User: The target is a PIN domain-containing protein from Streptomyces, or possibly one domain of it: MIILDTNILYTGPDNVTTDLLRTIGTSEVERVGLPAVALAELVAHKVVPFRKRYEKAASAWEGVAEDTPWHIPQHLPPVDLTRLDEHWRRRFGEVAETIVGSEDVLHEALVREANLLPPCKLVGEGEGRKGHKVGARDAAIWLTAVEYARRHPEETVYFVSSNTDDFGDGTSYPFPMDKDIEGLVSRDSVSII

The starting design is a 63-residue minibinder: MIKIKEGKNGLKIIEVTEENLEEVKEYIKKNPKKMGKEILSILASSLEDAEDVIIITFPSRKS

Folding the sequences together gives this model.
Amino acid sequence: MIILDTNILYTGPDNVTTDLLRTIGTSEVERVGLPAVALAELVAHKVVPFRKRYEKAASAWEGVAEDTPWHIPQHLPPVDLTRLDEHWRRRFGEVAETIVGSEDVLHEALVREANLLPPCKLVGEGEGRKGHKVGARDAAIWLTAVEYARRHPEETVYFVSSNTDDFGDGTSYPFPMDKDIEGLVSRDSVSII
Amino acid sequence: MIKIKEGKNGLKIIEVTEENLEEVKEYIKKNPKKMGKEILSILASSLEDAEDVIIITFPSRKS
């Protein structure tokens, strides 16, 4: 099982990497999985900019309609964000099967963010700024992969990410991530390419 | 067109480009028994940016 972090598919689903992943899955060489939290993040990366563009266009249209001295439509046609969400879920679902983390995984991810425990951290602090806690999604993705590996001892599981800052340098795992992987890894288990 | 080199830690490195993508896909289809690290090297190569890719392996615990 190849379990992907969100960042592997950020430029997808229409690139070289995505085409290779589709080929891997359909050729039965290896199964490709995506944590449900990572899928939600990828879909939001497509849908949120669309919603923001529509909101701006709708506001601009109201001004045009107000300033037009003859009859024109007062509003832009509505958009179907649910349909757009379903479209992108389907597109990413063609590349990877969804791996659903348990409720305990999601809860622990939020607790780690609240306590600034790895992979969670504080960003934006300095020069009078309080900063804000981040990484609950990264923690949930990580813990979903760990939970899957614990539940499937018959499988070799590969967790793939381009986020080397949060998931380590390949030599050690910060607390509590070191406890997450107890009994799951050997000395040759981490590679950076 | 397909260059296979042995990389760090015994990983095979396959250079993936837009020009050789179809040849790489055919290589994958013809070699379904070449599992694990080789496929990961192909994926890492397809991420053309200068970003490093971390791969964490949880080995099978059943012999």

Where does it sit?

Expert: Its helix lies over the target's Thr17, Leu20 and Ile24, while its strand from Val53 to Phe58 pairs with target strands around Phe159 and Ser191. All structures and outcomes here are computed, not measured.

User: Take a binder mutant with serine in place of Asn9, methionine in place of Leu43, serine in place of Thr57 and glutamate in place of Arg61. On the target, Leu43 touches Ile2, Leu21 and Ile24; Thr57 and Arg61 hydrogen-bond to Ser189 and Arg150, respectively.

Expert: It ranks about level with the start. Ser9 gains hydrogen bonds to target Ile192 and Met43 reaches Val160, while Ser57 and Glu61 shed some hydrogen bonds. Gains and losses may cancel.

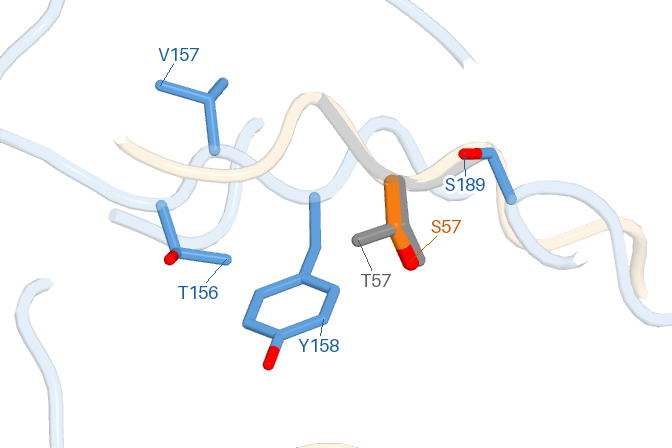
Serine in place of Thr57 near target Tyr158 and Ser189, with the old side chain gray, the new orange and target residues blue. Dashes in these pictures mark polar contacts in a single prediction; a bond that most other predictions lack is treated as absent in the text.

User: What about proline in place of Ile55 and tyrosine in place of Arg61? Ile55 pairs with the backbone of target Ser191; Arg61 rests on Pro153.

Expert: That ranks lower, with no reliable placement. Proline lacks an amide hydrogen and may interrupt strand pairing, though tyrosine could contribute.

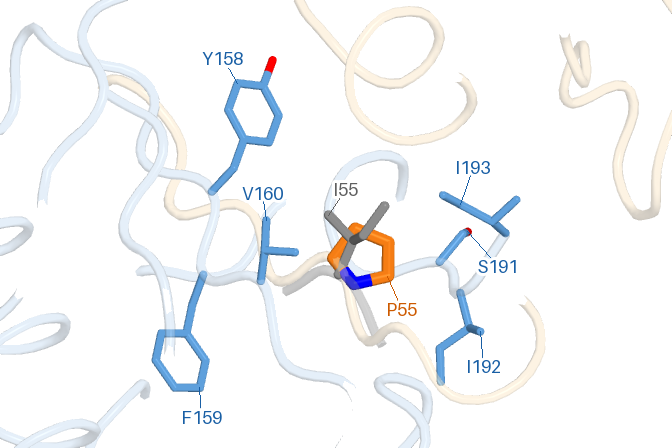
Proline in place of Ile55, near target Tyr158, Val160 and Ser191.

User: And lysine in place of Leu21, with tyrosine in place of Phe58? Leu21 touches target Val16 and Leu20; Phe58 sits among Trp142, Ala149, Val157, Ile181, Leu184 and Val185.

Expert: The mutant ranks lower. Lys21 trades nonpolar packing for a salt bridge to target Asp19, and Tyr58 loses Trp142 and Val185. A hydroxyl may suit that greasy pocket poorly.

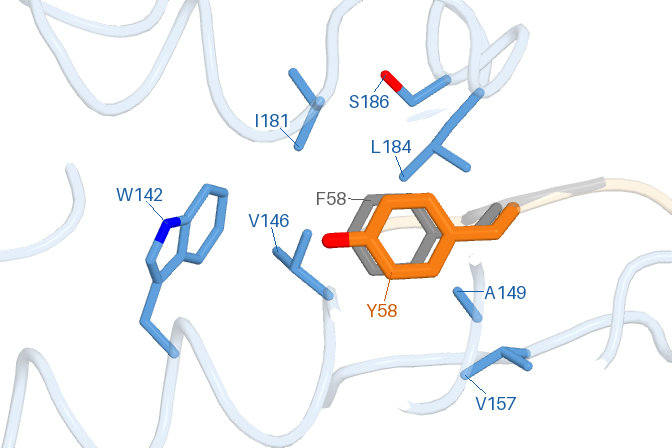
Tyrosine in place of Phe58, near target Trp142, Ala149 and Leu184.

User: Suppose we have aspartate in place of Glu18, which grazes target Val16, and valine in place of Ala44, which touches Ile193.

Expert: The ranking hardly moves. Both keep those contacts, suggesting room for modest changes.

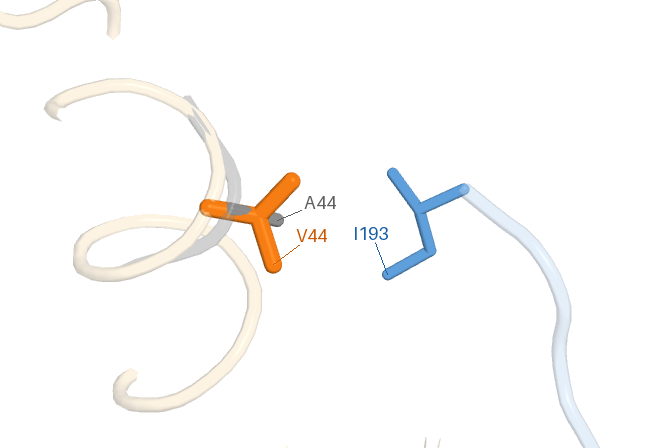
Valine in place of Ala44, beside target Ile193.

User: Consider tyrosine in place of Leu43, tryptophan in place of Leu47, lysine in place of Glu51 and tyrosine in place of Ser60. The leucines cover target residues including Leu21 and Ile8, Glu51 skims Ser162, and Ser60 hydrogen-bonds to Pro153, Glu154 and Thr156.

Expert: It ranks far lower and has no dependable pose. The added rings may crowd the interface.

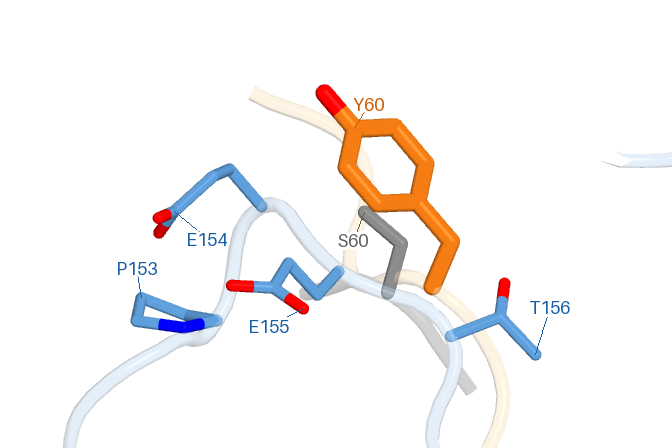
Tyrosine in place of Ser60, near target Pro153 through Thr156.

User: How about glutamate in place of Lys37, tyrosine in place of Leu43, leucine in place of Ile56 and tyrosine in place of Lys62? Lys37 has no steady contact, Leu43 touches target Ile2, Ile56 touches Phe159 and Val190, and Lys62 pairs with Pro153.

Expert: This ranks lower. Tyr43 moves toward target Ile8, Leu56 loses packing against Phe159 and Val190, and Tyr62 drops its backbone bond. Leucine may suit the strand less than beta-branched isoleucine.

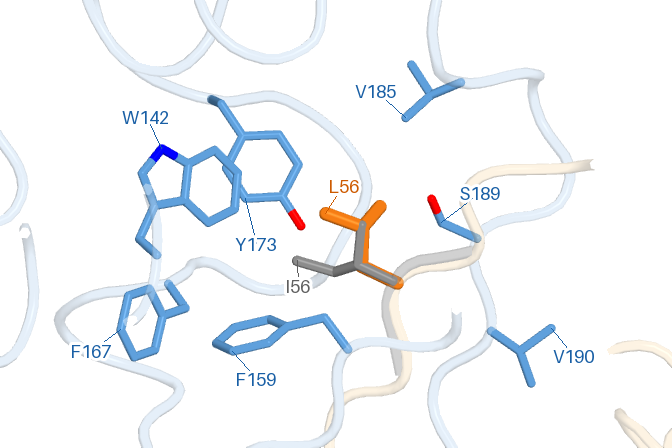
Leucine in place of Ile56, near target Trp142, Phe159 and Tyr173.

User: What of methionine in place of that same Ile56, with phenylalanine in place of Pro59, which brushes target Leu184?

Expert: The pair ranks lower. Phe59 meets target Arg187, but Met56 loses the backbone bond to Phe159 and scarcely packs, again suggesting a preference for isoleucine.

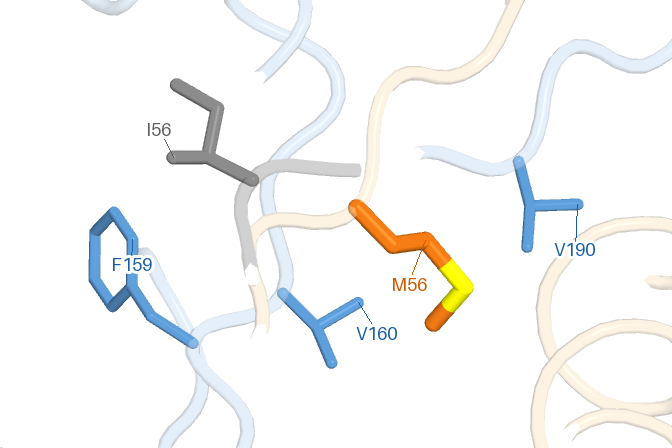
Methionine in place of Ile56 near target Phe159 and Val190, with the old binder overlaid on the new pose.

User: Try threonine in place of Lys25, isoleucine in place of Asp52, methionine in place of Ile54 and leucine in place of Phe58. Lys25 forms a salt bridge with target Asp19, Asp52 touches Ile192, Ile54 pairs with Ser161, and Phe58 fills its pocket.

Expert: It ranks lower, and the binder shifts. The salt bridge disappears, Leu58 leaves the pocket, and binder Val53 takes over pairing with target Ser161, suggesting a slipped strand.

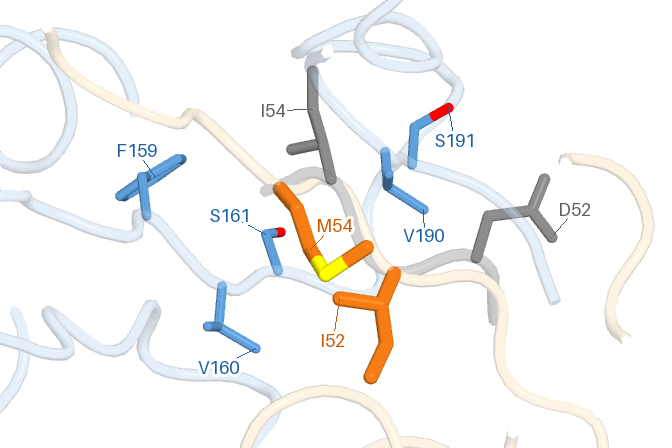
Methionine in place of Ile54 and isoleucine in place of Asp52 near target Val160 and Val190, with the old binder overlaid on the new pose.

User: And alanine in place of Ile39, leucine in place of Val53 and leucine in place of Phe58? Ile39 touches target Ile24 and Val29, Val53 pairs with Ile193, and Phe58 reaches Trp142.

Expert: Lower in rank, with its position uncertain. Shrinking the side chains at 39 and 58 may leave too little nonpolar packing.

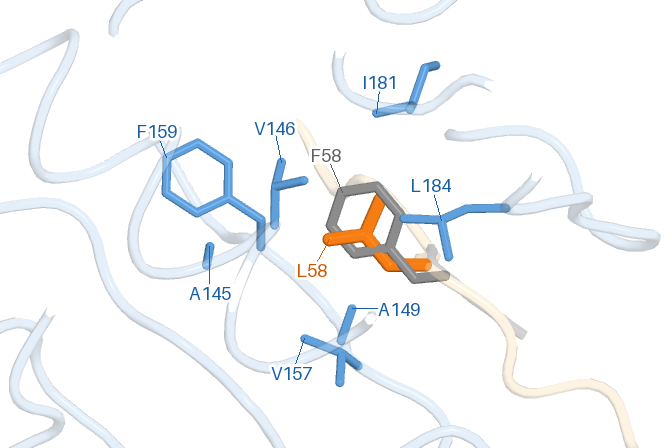
Leucine in place of Phe58, near target Ala149, Val157 and Ile181.

User: What happens with tyrosine in place of Lys25, isoleucine in place of Phe58 and tyrosine in place of Ser60? The originals contact target Asp19, the pocket and Thr156, respectively.

Expert: The mutant ranks lower, and no convincing pose emerges. Losing the charge, the pocket-filling ring or the small serine could each matter.

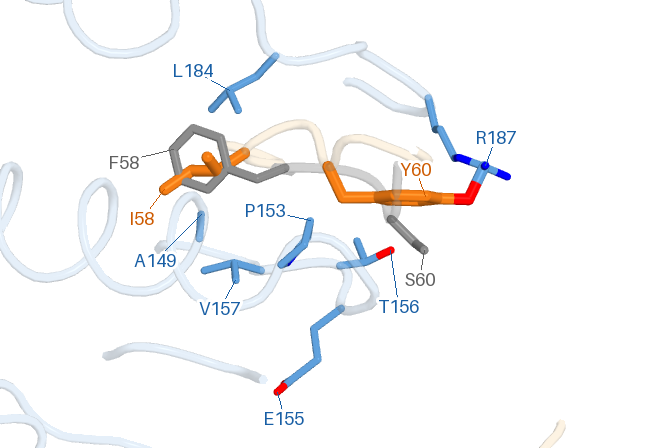
Isoleucine in place of Phe58 and tyrosine in place of Ser60, near target Pro153, Val157 and Leu184.

User: Now take aspartate in place of Ser46, leucine in place of Ile54, isoleucine in place of Thr57 and tyrosine in place of Phe58. Ser46 hydrogen-bonds to target Thr17 and Thr57 to Ser189; Ile54 touches Thr164, Phe167 and Ile192, and Phe58 touches Trp142.

Expert: This combination ranks lower. Asp46 still bonds to target Thr17 and Leu54 packs only against Phe167. Ile57 loses Ser189 and Tyr58 again loses Trp142, possibly loosening the strand's end.

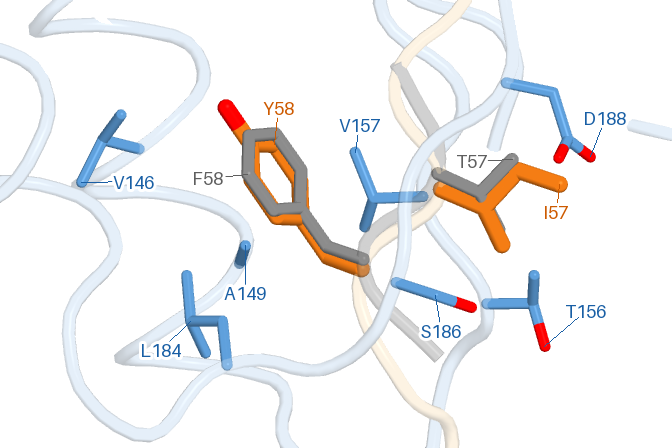
Tyrosine in place of Phe58 and isoleucine in place of Thr57, near target Thr156, Val157 and Leu184.

User: What about glycine in place of Leu11, aspartate in place of Ser46 and alanine in place of Val53? Leu11 and Val53 contact target Ile193, and Ser46 contacts Thr17.

Expert: It ranks lower, although Asp46 and Ala53 retain hydrogen bonds to those partners. Gly11 loses its packing, and glycine may also destabilize the binder's own strand.

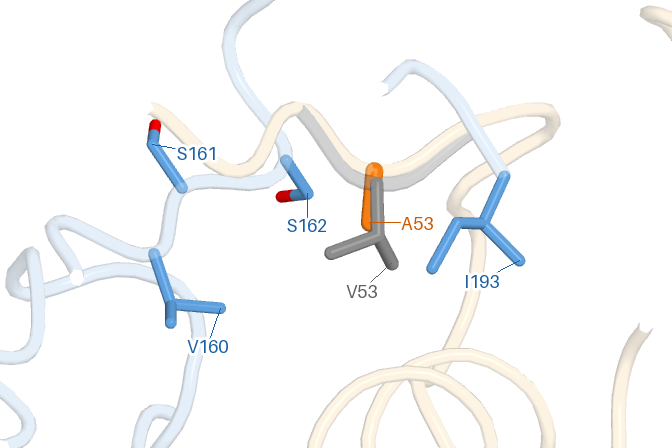
Alanine in place of Val53, near target Val160 and Ile193.

User: Suppose methionine in place of Leu43, methionine in place of Leu47 and arginine in place of Glu51. Leu43 touches target Leu21, Leu47 touches Ile8 and Thr17, and Glu51 grazes Ile193.

Expert: The rank is essentially unchanged. Those contacts persist, though Met43 exchanges target Ile2 and Ile24 for Thr17. Flexible, nonpolar methionine seems an adequate stand-in.

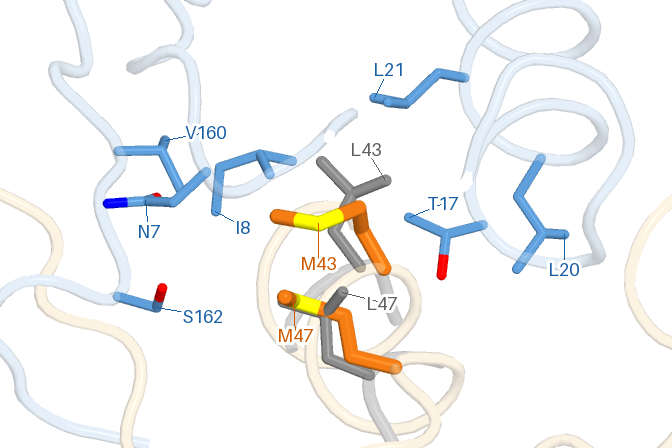
Methionines in place of Leu43 and Leu47, near target Ile8, Thr17 and Leu21.

User: And leucine in place of Ala44, lysine in place of Ser46 and phenylalanine in place of Ile54? The originals touch target Ile193, Thr17 and the Phe167 patch, respectively.

Expert: That mutant ranks lower, so the start remains the best design so far. Leu44 and Phe54 keep most contacts, but Lys46 loses the hydrogen bonds to target Thr17, a plausible cost.

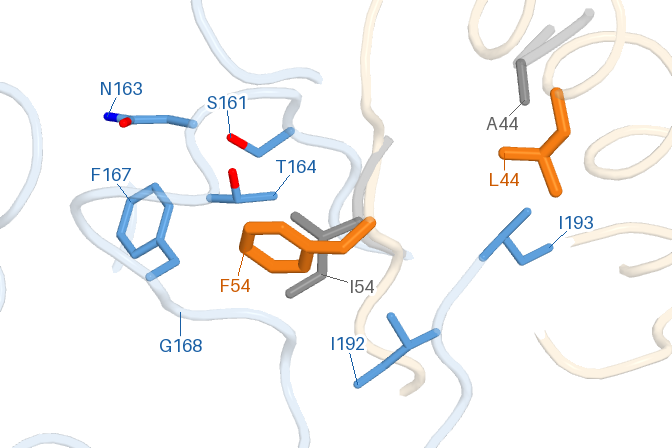
Phenylalanine in place of Ile54 and leucine in place of Ala44, near target Phe167 and Ile193.

User: Consider leucine in place of Ile2, alanine in place of Pro32, leucine in place of Met35 and leucine in place of Ile54. Ile2 has no steady contact, Pro32 grazes target Val29, Met35 packs against it, and Ile54 covers the Phe167 patch.

Expert: It ranks higher and becomes the best design so far. Ala32 meets target Ser27, Leu35 keeps Val29, and Leu54 packs less than isoleucine. Removing proline may steady the helix, but Leu54 also appeared in a lower-ranking mutant, and no substitution is isolated.

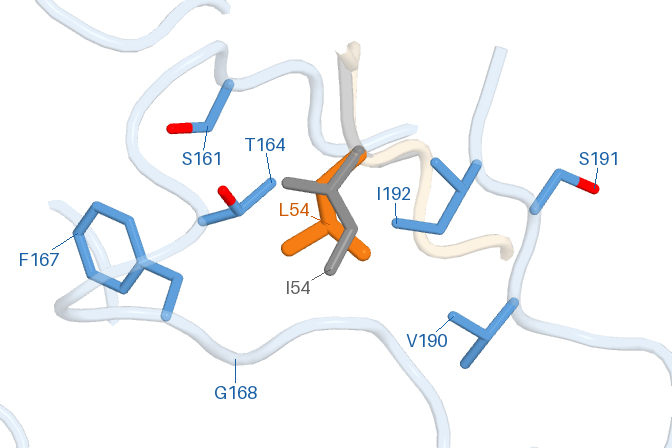
Leucine in place of Ile54, near target Ser161, Phe167 and Ile192.

User: On that design, what about aspartate in place of Ser41, methionine in place of Leu47 and isoleucine in place of Ala50? Ser41 brushes target Ile193, Leu47 touches Ile8 and Thr17, and Ala50 skims Ser162.

Expert: This ranks higher, and all three carry forward. Asp41 stays peripheral, Met47 keeps leucine's partners, and Ile50 packs against target Ser162. That added packing may help.

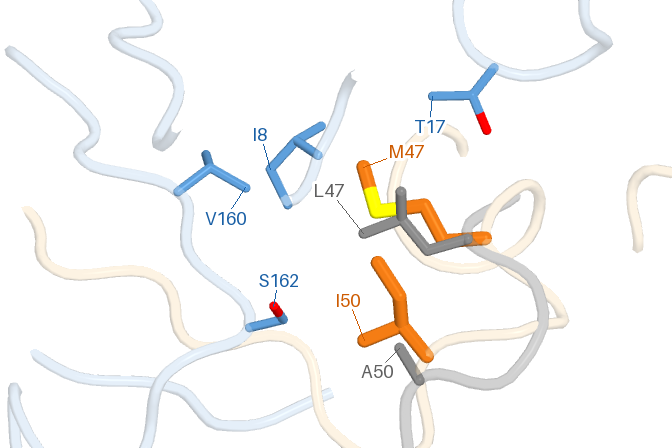
Methionine in place of Leu47 and isoleucine in place of Ala50, near target Ile8 and Ser162.

User: From there, try proline in place of Ala32, phenylalanine in place of Leu35, proline in place of Ala44 and proline in place of Ser46. The originals lie by target Ser27, Val29, Ile193 and Thr17, respectively.

Expert: It ranks far lower than the best design so far, without a credible pose. The start accommodates Pro32, so the prolines at 44 and 46 are likelier to disrupt the helix.

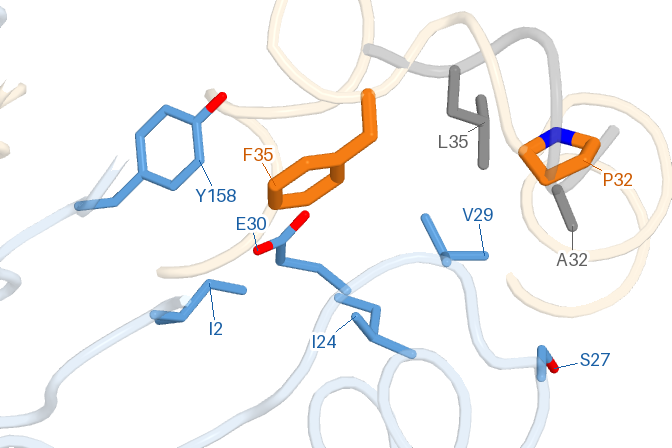
Phenylalanine in place of Leu35 and proline in place of Ala32, near target Ser27 and Val29.

User: And alanine in place of Ser46 with alanine in place of Leu54? Ser46 hydrogen-bonds to target Thr17; Leu54 pairs with Ser161 and touches Phe167.

Expert: The pair ranks higher and is kept. Both retain their backbone bonds, and Ala46 gains target Leu20 while Ala54 gives up Phe167. Alanine may favor the helix at 46, but their separate effects are unknown.

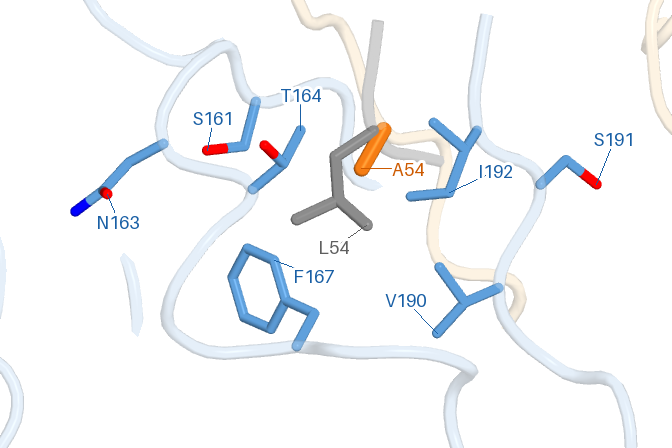
Alanine in place of Leu54, near target Ser161, Thr164 and Phe167.

User: Which design is best overall?

Expert: That one, which ranks far higher than the start and has a confidently predicted interface. It carries Leu2, Ala32, Leu35, Asp41, Ala46, Met47, Ile50 and Ala54.

Its sequence is: MLKIKEGKNGLKIIEVTEENLEEVKEYIKKNAKKLGKEILDILASAMEDIEDVAIITFPSRKS

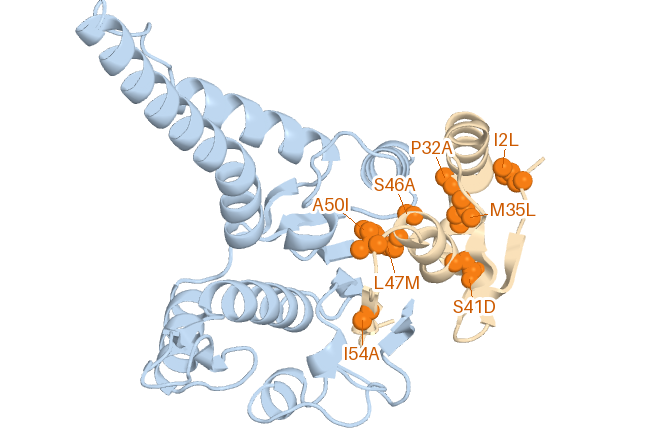
The final complex, with the target pale blue, the binder pale orange and side chains that differ from the start as orange spheres.

User: What does this target want from a binder?

Expert: The predictions favor a strand at binder positions 53 to 58, pairing with target Val157 to Ser161 and Ser189 to Ile193. They favor isoleucines at 55 and 56 against target Tyr158 and Phe159, and phenylalanine at 58 in the Trp142 pocket. Alanine suffices at 54, and a small serine at 60 hydrogen-bonds to the target's Pro153 loop.

Along the binder's helix, they favor leucine or methionine at 43 and 47, small residues at 44 and 46, and Lys25 opposite target Asp19, with isoleucine just beyond at 50. Though these changes only appear in combination, the predictions argue against prolines at 44, 46 or 55, large rings at 43, 47 or 60, charges at 46, and replacing Ile56 or Phe58.